Scientist: One phenylalanine stands out on this target, a big aromatic side chain in a loop, next to strands that offer several greasy residues. The target is a DUF1934 domain-containing protein from Bacillota, and the binder is a nanobody. Here are the two chains, each numbered straight through from its first residue.
Target: MLMISGDSMKKHIVVKQKHLYTGERNLMFEGKAFFSNTDGCIRLSYTEGHSDTQVSVEAGEDELRITRDGEIITRLSFRHQLETTGSLLSEFGTIDIGVFTHKYIKKENIIAIEYDILSGGEVTDGYRILWIIKEEQA
Starting design: EVQLVESGGGLVQAGESLRLSCAASGSISKYDLVGWYRQPPGKQREGVAAIFLHVFIKYAESVKGRFAISKANAKNTVYLQMNSLRPEDTAVYYCKVGNYLSKYWGQGTQVTVSS

Folding the sequences together gives this model.
């Protein structure tokens, strides 16, 4: 987890989640986030829901990385059409999390991932997460 | 927001079993942390068992093989099956659910295991 430098700016973002198999939709975050875009890598940093969960997103050309740092620390990475291994650290120890990414889309104002969570090689859940990055809101 | 109410505690003898239930006032399917915690007399609250990301189950070392956590989303209920109970399992047991927005705790249920 890295702090964004003083050269970053704040932008309004909306973060939406859809559960692929139940259809349940959630608004994960709406508000101001630190934003930078250096050499095609978009970085977002924001605090979710309550003050103890810091989210860091690094969206590169071929890989997106998320760290969620709260009571539980999760680190996931996403690569289009590939399986990756992430981690969850809790008071019960570390859990390795299998992730298969169906889609990774990065455009100027939109970042999206669609992925499955794997346990024992089998799909157990799936999500679509959409980051909408708004220009200065008039 | 959800309210959690634990039940199923009581006084039992060592070696016996109990099943704790945690009834939620609303849907629990949206929480990616569902767990049981306990506070032994004179000690800090400690984790007992948890389900992470709906599917990854973890147990405290001291209860592995004896306790089993489960949930029934359709009933908005979390369970803890406690087998082969020992005096050191004596504690107030708490249910917890959480996600990216919020964390909720139950009020607790007393489990007392006599030797």
């Amino acid at each position: 987890m890295l702090m964004i430098s003083g050269d970053s700016m704040k932008k309004h973002i909306v973060v939406k989640q859809k559960h692929l198999y139940t259809g349940e939709r959630n608004l994960m975050f709406e508000g101001k986030a630190f934003f930078s875009n250096t050499d095609g890598c978009i970085r977002l940093s924001y605090t979710e829901g309550h003050s103890d969960t810091q989210v860091s997103v690094e969206a590169g050309e071929d890989e997106l990385r998320i760290t969620r740092d709260g009571e539980i620390i999760t680190r996931l990475s996403f690569r289009h059409q590939l399986e990756t291994t992430g981690s969850l650290l809790s008071e019960f120890g570390t859990i390795d999390i299998g992730v298969f990414t169906h889609k990774y889309i990065k455009k100027e104002n939109i970042i999206a991932i669609e992925y499955d969570i794997l346990s024992g090689g089998e799909v157990t859940d799936g999500y679509r997460i959409l980051w909408i990055i708004k220009e200065e809101q008039a | 927001e959800v309210q959690l109410v634990e039940s199923g505690g009581g006084l039992v003898q060592a070696g016996e079993s109990l099943r704790l239930s945690c009834a939620a006032s609303g849907s629990i399917s949206k929480y990616d942390l569902v767990g049981w915690y306990r506070q032994p007399p004179g000690k800090q609250r400690e984790g007992v068992a948890a389900i992470f990301l709906h599917v990854f189950i973890k147990y405290a070392e001291s209860v592995k093989g004896r306790f089993a956590i489960s949930k029934a989303n359709a009933k908005n209920t979390v369970y803890l099956q406690m087998n082969s109970l020992r005096p050191e399992d004596t504690a107030v047991y708490y249910c917890k659910v959480g996600n990216y927005l919020s964390k909720y705790w139950g009020q607790g249920t007393q489990v007392t295991v006599s030797s």
The phenylalanine is the target's F92. What meets it at the start?

Colleague: Mostly the binder's CDR2. In the model, F52 lies against the target's F92 and also reaches I72, L88, S90 and I95. A50 and K58 touch F92 too. Further along CDR2, L53, V55 and F56 cover the target's L88, I95, I97, I117, S119 and T124. CDR3 works another patch, where K96 and K103 form salt bridges with the target's E71, and Y100 sits by M28. Keep in mind that every structure and binding effect we discuss is a computed prediction, plausible but not measured.

Scientist: Start in CDR3, then, with L101->W. The starting design is the working design for now. True or false: the L101->W variant binds the target less tightly than the working design does.

Colleague: True, by prediction; it binds less tightly, so the working design stays. L101 only grazes the target's M28 and H50. W101 covers more, lying against M28, E48 and R68, but the backbone hydrogen bond from the binder's G47 to the target's E91 disappears. Perhaps the bulky ring is accommodated only at the expense of the fit elsewhere.

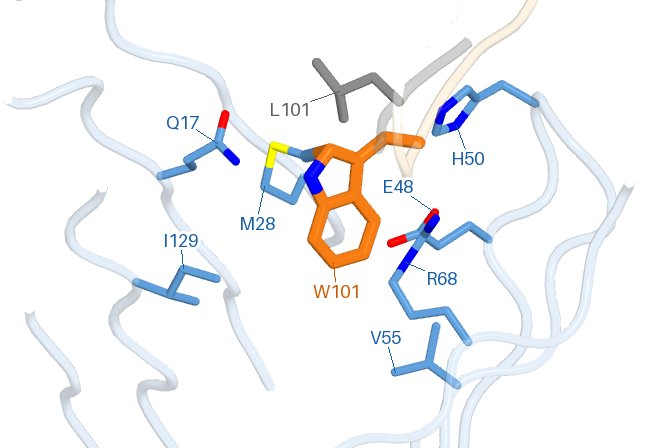
L101->W, with the old side chain in gray, the new one in orange and target residues including M28, E48, H50 and R68 in blue; the old binder is laid onto the new pose. The close-ups each come from a single predicted structure, whose polar contacts are dashed; only those that persist from model to model count as bonds in the text.

Scientist: Next, two substitutions together: Y100->V/K103->Y. Claim: this variant and the working design bind the target about equally. True or false?

Colleague: False; the variant is predicted to bind much worse, and it isn't kept. In the working design, Y100's side chain hydrogen-bonds to the backbone of the target's L27 and rests on M28, while K103 pairs with E71. The model finds no reliable placement for the double variant. Valine can't make a side-chain hydrogen bond and tyrosine lacks lysine's positive charge, so either loss could contribute. The design can't tell us which matters more.

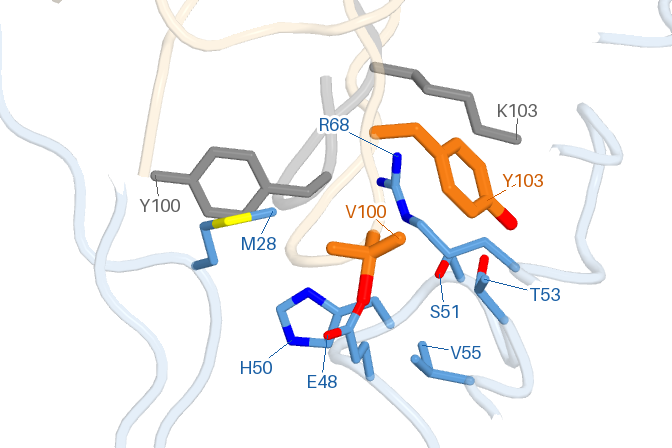
Y100->V/K103->Y, shown with target residues including M28, E48, H50 and R68.

Scientist: Back to CDR2, beside F92. Does K58->I improve binding, or is it a liability?

Colleague: It's a liability, according to the prediction, and the working design is unchanged. The contacts don't explain why. K58 lies along the target's F92 and I95; I58 keeps both and adds G93, and K103 now also rests against E71. One possibility is that a stiff, branched side chain suits this spot less well than a long, flexible one.

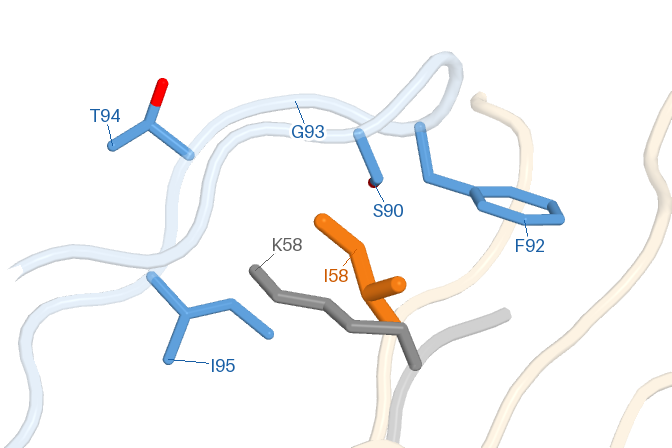
K58->I, shown with the target's S90, F92, G93, T94 and I95.

Scientist: Now a pair, S29->L/L53->Y, in CDR1 and CDR2. True or false: this variant binds the target less tightly than the working design does.

Colleague: False; it's predicted to bind more tightly, and both substitutions carry forward. L53 touches the target's L88 and I97. Y53 keeps those, reaches I117 and D125, and its backbone hydrogen-bonds to T124. L29 only skims H19 and T22, where S29 had no steady contact. The neighboring K30 also gains a salt bridge with the target's E24. Tyrosine can offer both a broad ring and a polar end, which may suit this mixed patch, but the pair was changed together, so the credit stays shared.

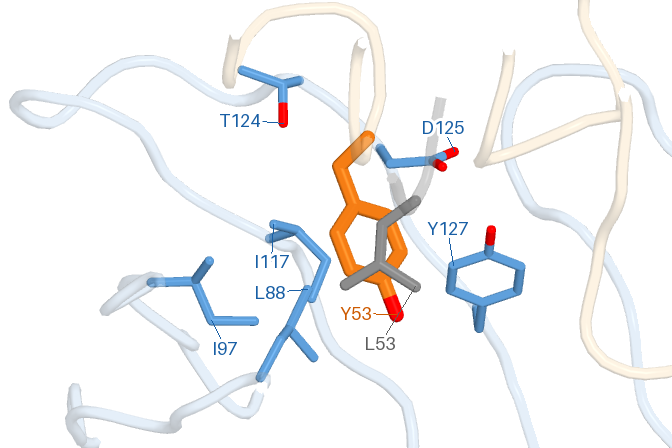
L53->Y, shown with the target's L88, I97, I117, T124, D125 and Y127.

Scientist: With L29 and Y53 in the working design, try S102->H in CDR3. Claim: the two bind the target about equally. True or false?

Colleague: True, about equally, as far as the prediction goes; the substitution isn't adopted. Neither S102 nor H102 holds a steady contact with the target. Y100 picks up the target's R68, with no clear benefit. A side chain that doesn't meet the target would be expected to have little effect.

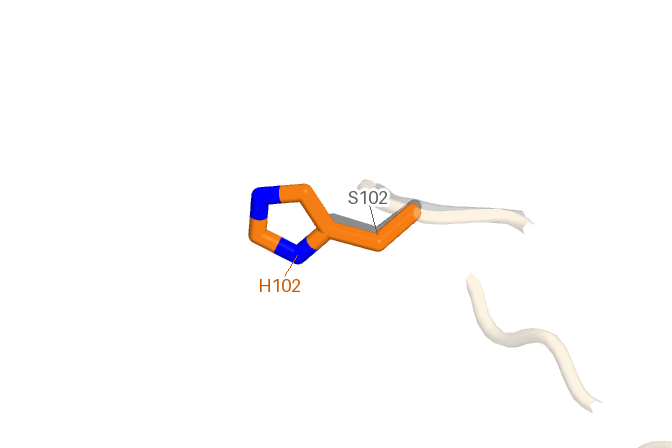
S102->H, with no target residue close enough to be drawn.

Scientist: What about the residue on F92 itself? Does F52->Y improve binding, or is it a liability?

Colleague: A liability, the prediction says, so F52 stays. Y52 keeps all of F52's neighbors, the target's I72, L88, S90, F92 and I95, and even gains a hydrogen bond with S90. The likely catch is that the added hydroxyl is polar and has to sit in mostly greasy surroundings, and one hydrogen bond may not repay that.

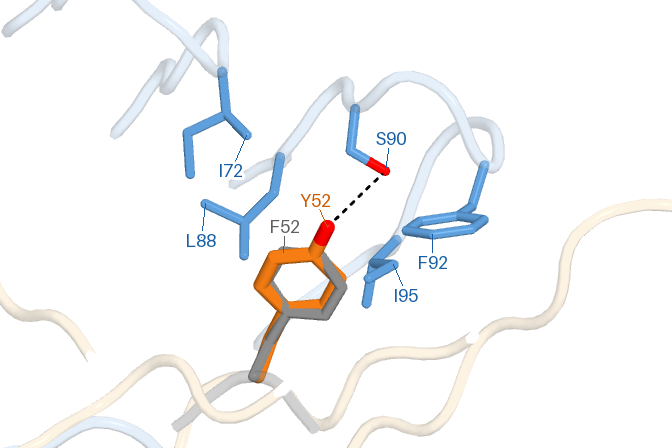
F52->Y, shown with the target's I72, L88, S90, F92 and I95.

Scientist: Return to position 58 with a different side chain, K58->M. True or false: the variant binds the target less tightly than the working design does.

Colleague: False; binding is predicted to be roughly equal, and lysine is retained. M58 touches the target's F92, G93 and I95, much as I58 did. The binder's D32 also gains a hydrogen bond with the target's Y127. Methionine is uncharged, so lysine's charge doesn't seem essential here. Methionine is also long and unbranched like lysine, which fits the idea that flexibility helps at this spot.

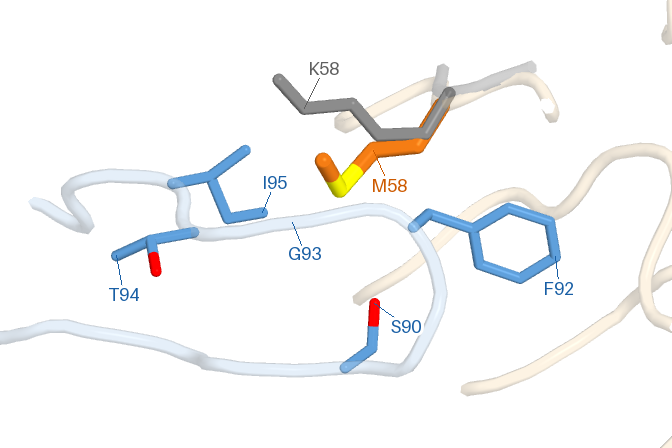
K58->M, shown with the target's S90, F92, G93, T94 and I95.

Scientist: Y100 was part of that earlier pair. Take it alone now, Y100->N. Claim: the variant and the working design bind the target about equally. True or false?

Colleague: False; the variant is predicted to bind better, and N100 joins the working design. Y100 had hydrogen bonds with the target's Q17 and N26 and lay against Q17 and M28. N100 gives those up, rests on R68 and makes a backbone hydrogen bond to H50. Meanwhile L101 settles onto M28. A smaller side chain may leave room for that leucine. So losing tyrosine here isn't predicted to be harmful in itself, though valine's effect in the earlier pair remains unknown.

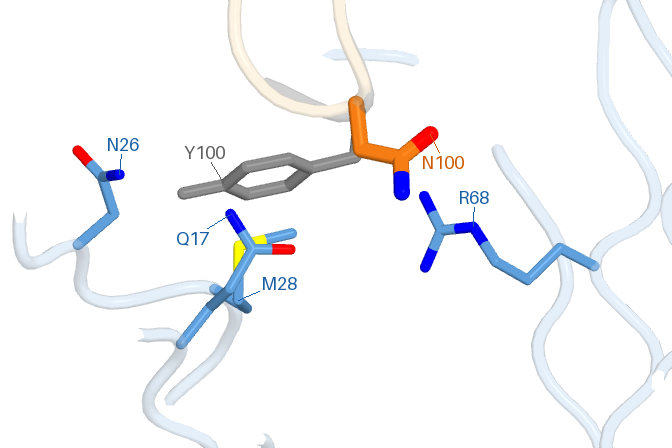
Y100->N, shown with the target's Q17, N26, M28 and R68.

Scientist: Then test the new tyrosine in CDR2. Does Y53->R improve binding, or is it a liability?

Colleague: It's a serious liability by prediction, with binding much worse, so Y53 stays. Y53 covers the target's L88, I97, I117 and D125, with its backbone bonded to T124. With R53 the model no longer settles on a dependable pose. Arginine's charge might have suited D125, but it probably sits poorly among the greasy L88, I97 and I117.

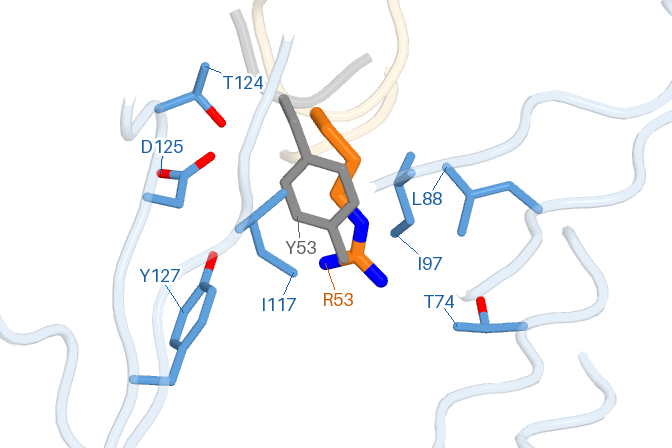
Y53->R, shown with target residues including L88, I97, I117, T124, D125 and Y127.

Scientist: CDR3 also has a glycine near the two lysines. True or false: the G98->M variant binds the target less tightly than the working design does.

Colleague: False; it's predicted to bind more tightly, and M98 is carried forward. G98 has no side chain to offer and no steady contact. M98 lies against the target's I72 and E71. A flexible, greasy side chain next to an isoleucine is a plausible source of the gain.

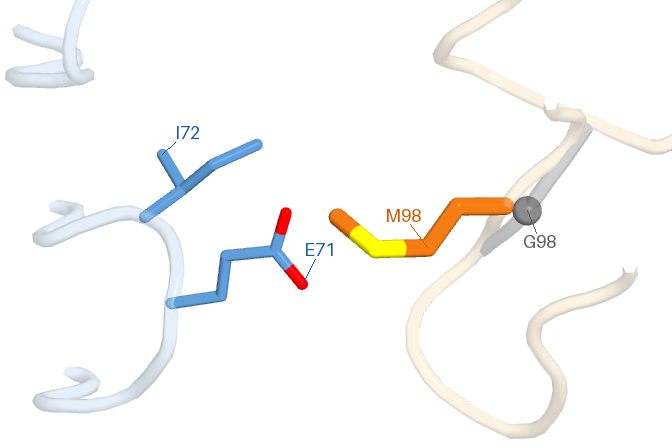
G98->M, shown with the target's E71 and I72.

Scientist: Now L29->V/F52->Y on that design. Claim: it and the working design bind the target about equally. True or false?

Colleague: False; the variant is predicted to bind worse, and neither substitution is kept. V29 skims H19 and T22 just as L29 did. Y52 again keeps F52's neighbors and adds the hydrogen bond with S90. Elsewhere, Y37 leaves the target's F92, and N100 trades its backbone bond to H50 for contact with M28. The result agrees with F52->Y alone, which was also unfavorable, but the share due to V29 can't be separated.

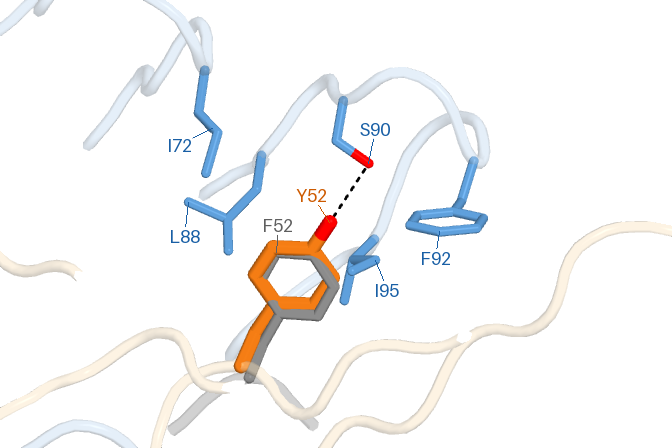
F52->Y, shown with the target's I72, L88, S90, F92 and I95.

Scientist: Another pair, D32->E/Y53->I. Does it improve binding, or is it a liability?

Colleague: A liability in the prediction, so D32 and Y53 remain. I53 still covers the target's L88, I97 and I117 but loses D125 and the backbone bond to T124. E32 gains a hydrogen bond with Y127, where D32 only brushed D125 and Y127. F56 also slips off I97, while N100 reaches M28. Isoleucine keeps the greasy contacts but has no polar end to face D125, which may be part of the cost. The pair doesn't isolate it.

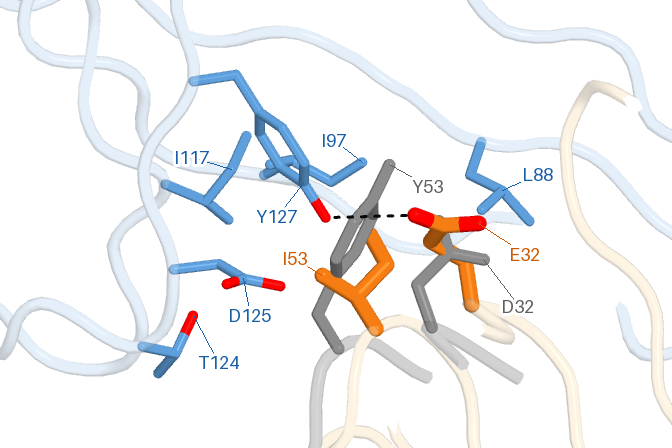
Y53->I/D32->E, shown with the target's L88, I97, I117, T124, D125 and Y127.

Scientist: Does the new background change the answer for S102->H? True or false: the variant binds the target less tightly than the working design does.

Colleague: False; binding again comes out roughly equal in the prediction, and S102 stays. Even with N100 and M98 in place, neither side chain has a steady contact with the target.

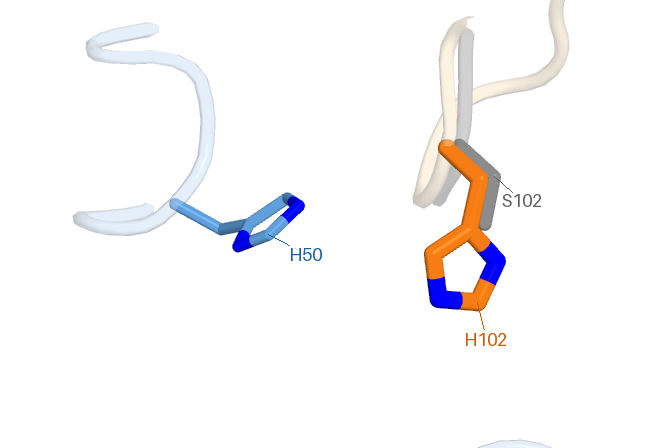
S102->H, shown with the target's H50.

Scientist: And the histidine next to Y53? Claim: the H54->Q variant and the working design bind the target about equally. True or false?

Colleague: False; the variant is expected to bind worse, so H54 stays. H54 rests against the target's D125. Q54 does too, and adds a hydrogen bond. But Y53 shifts from D125 to Y127, and N100 swaps its backbone bond to H50 for M28. Histidine can carry a positive charge near that aspartate and glutamine can't, which may count for more than the extra bond.

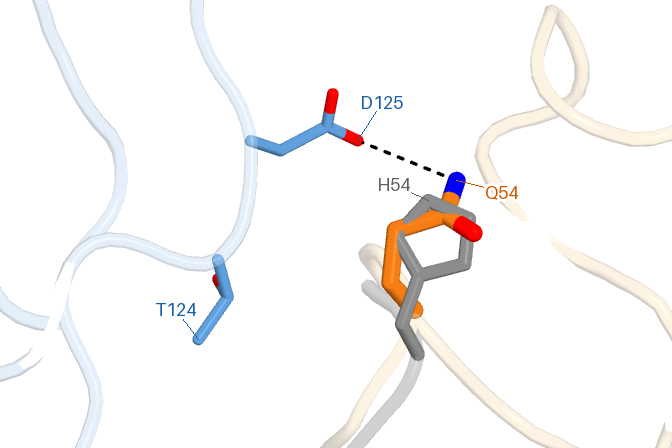
H54->Q, shown with the target's T124 and D125.

Scientist: Next, trim both CDR2 phenylalanines: F52->V/F56->T. Does this improve binding, or is it a liability?

Colleague: A severe liability by prediction, with binding much worse, and it's set aside. V52 keeps only I95, losing the target's I72, L88, S90 and F92. T56 gains a hydrogen bond with S119 but gives up I95 and I97. Y53 and H54 also leave D125. Losing so much greasy surface is the likely reason, though the two positions can't be weighed separately.

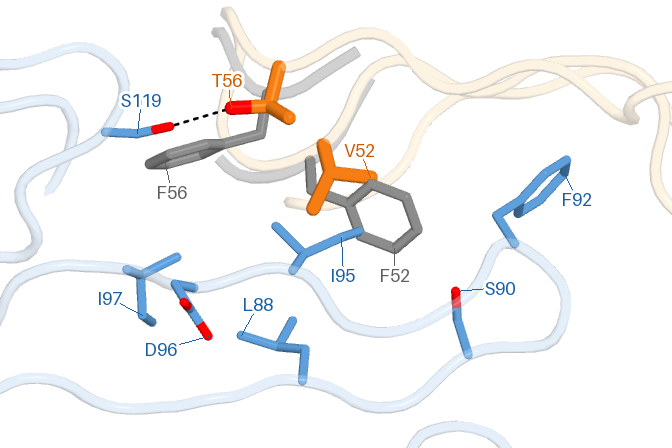
F52->V/F56->T, shown with target residues including L88, S90, F92, I95, I97 and S119.

Scientist: So which design comes out best?

Colleague: The one that gained M98. It carries S29->L, L53->Y, Y100->N and G98->M, and it's predicted to bind far better than the starting design, with a confident modelled interface.
Final design: EVQLVESGGGLVQAGESLRLSCAASGSILKYDLVGWYRQPPGKQREGVAAIFYHVFIKYAESVKGRFAISKANAKNTVYLQMNSLRPEDTAVYYCKVMNNLSKYWGQGTQVTVSS

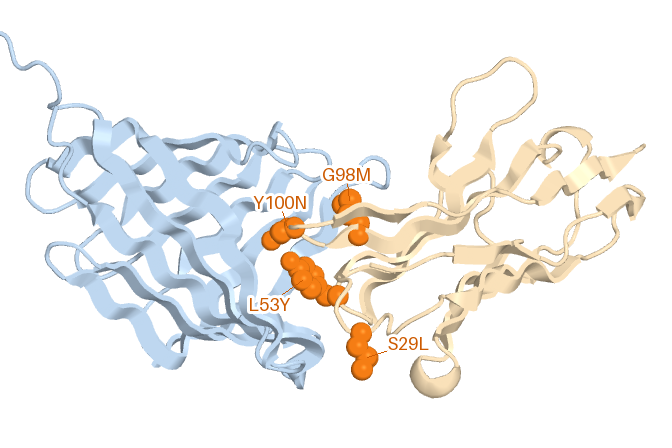
The whole final complex, target in pale blue and binder in pale orange, with the side chains that differ from the start as orange spheres.

Scientist: What does this target want from a binder?

Colleague: The predictions favor a greasy, aromatic CDR2. Keep phenylalanine at 52, over the target's I72, L88, F92 and I95; tyrosine is disfavored there even with an extra hydrogen bond. F56 probably helps on I95 and I97, though it was only tested alongside 52. At 53, tyrosine suits the patch of L88, I97, I117 and D125; arginine is strongly disfavored, and isoleucine looks poorer, though only in a pair. Keep histidine at 54, by D125. At 58, lysine or methionine will do, but isoleucine is disfavored.

In CDR3, the predictions favor methionine at 98, against I72 and E71, and a small polar asparagine at 100. Leave leucine at 101, since tryptophan seems to cost more than its contacts return. K96 and K103 offer positive charge to E71; that makes sense chemically, but K96 was never varied and K103 only in a pair. Position 102 hardly matters in the model. Above all, avoid a charged side chain at 53 or an added hydroxyl at 52, and don't assume that a new hydrogen bond or a longer contact list brings a gain in predicted binding.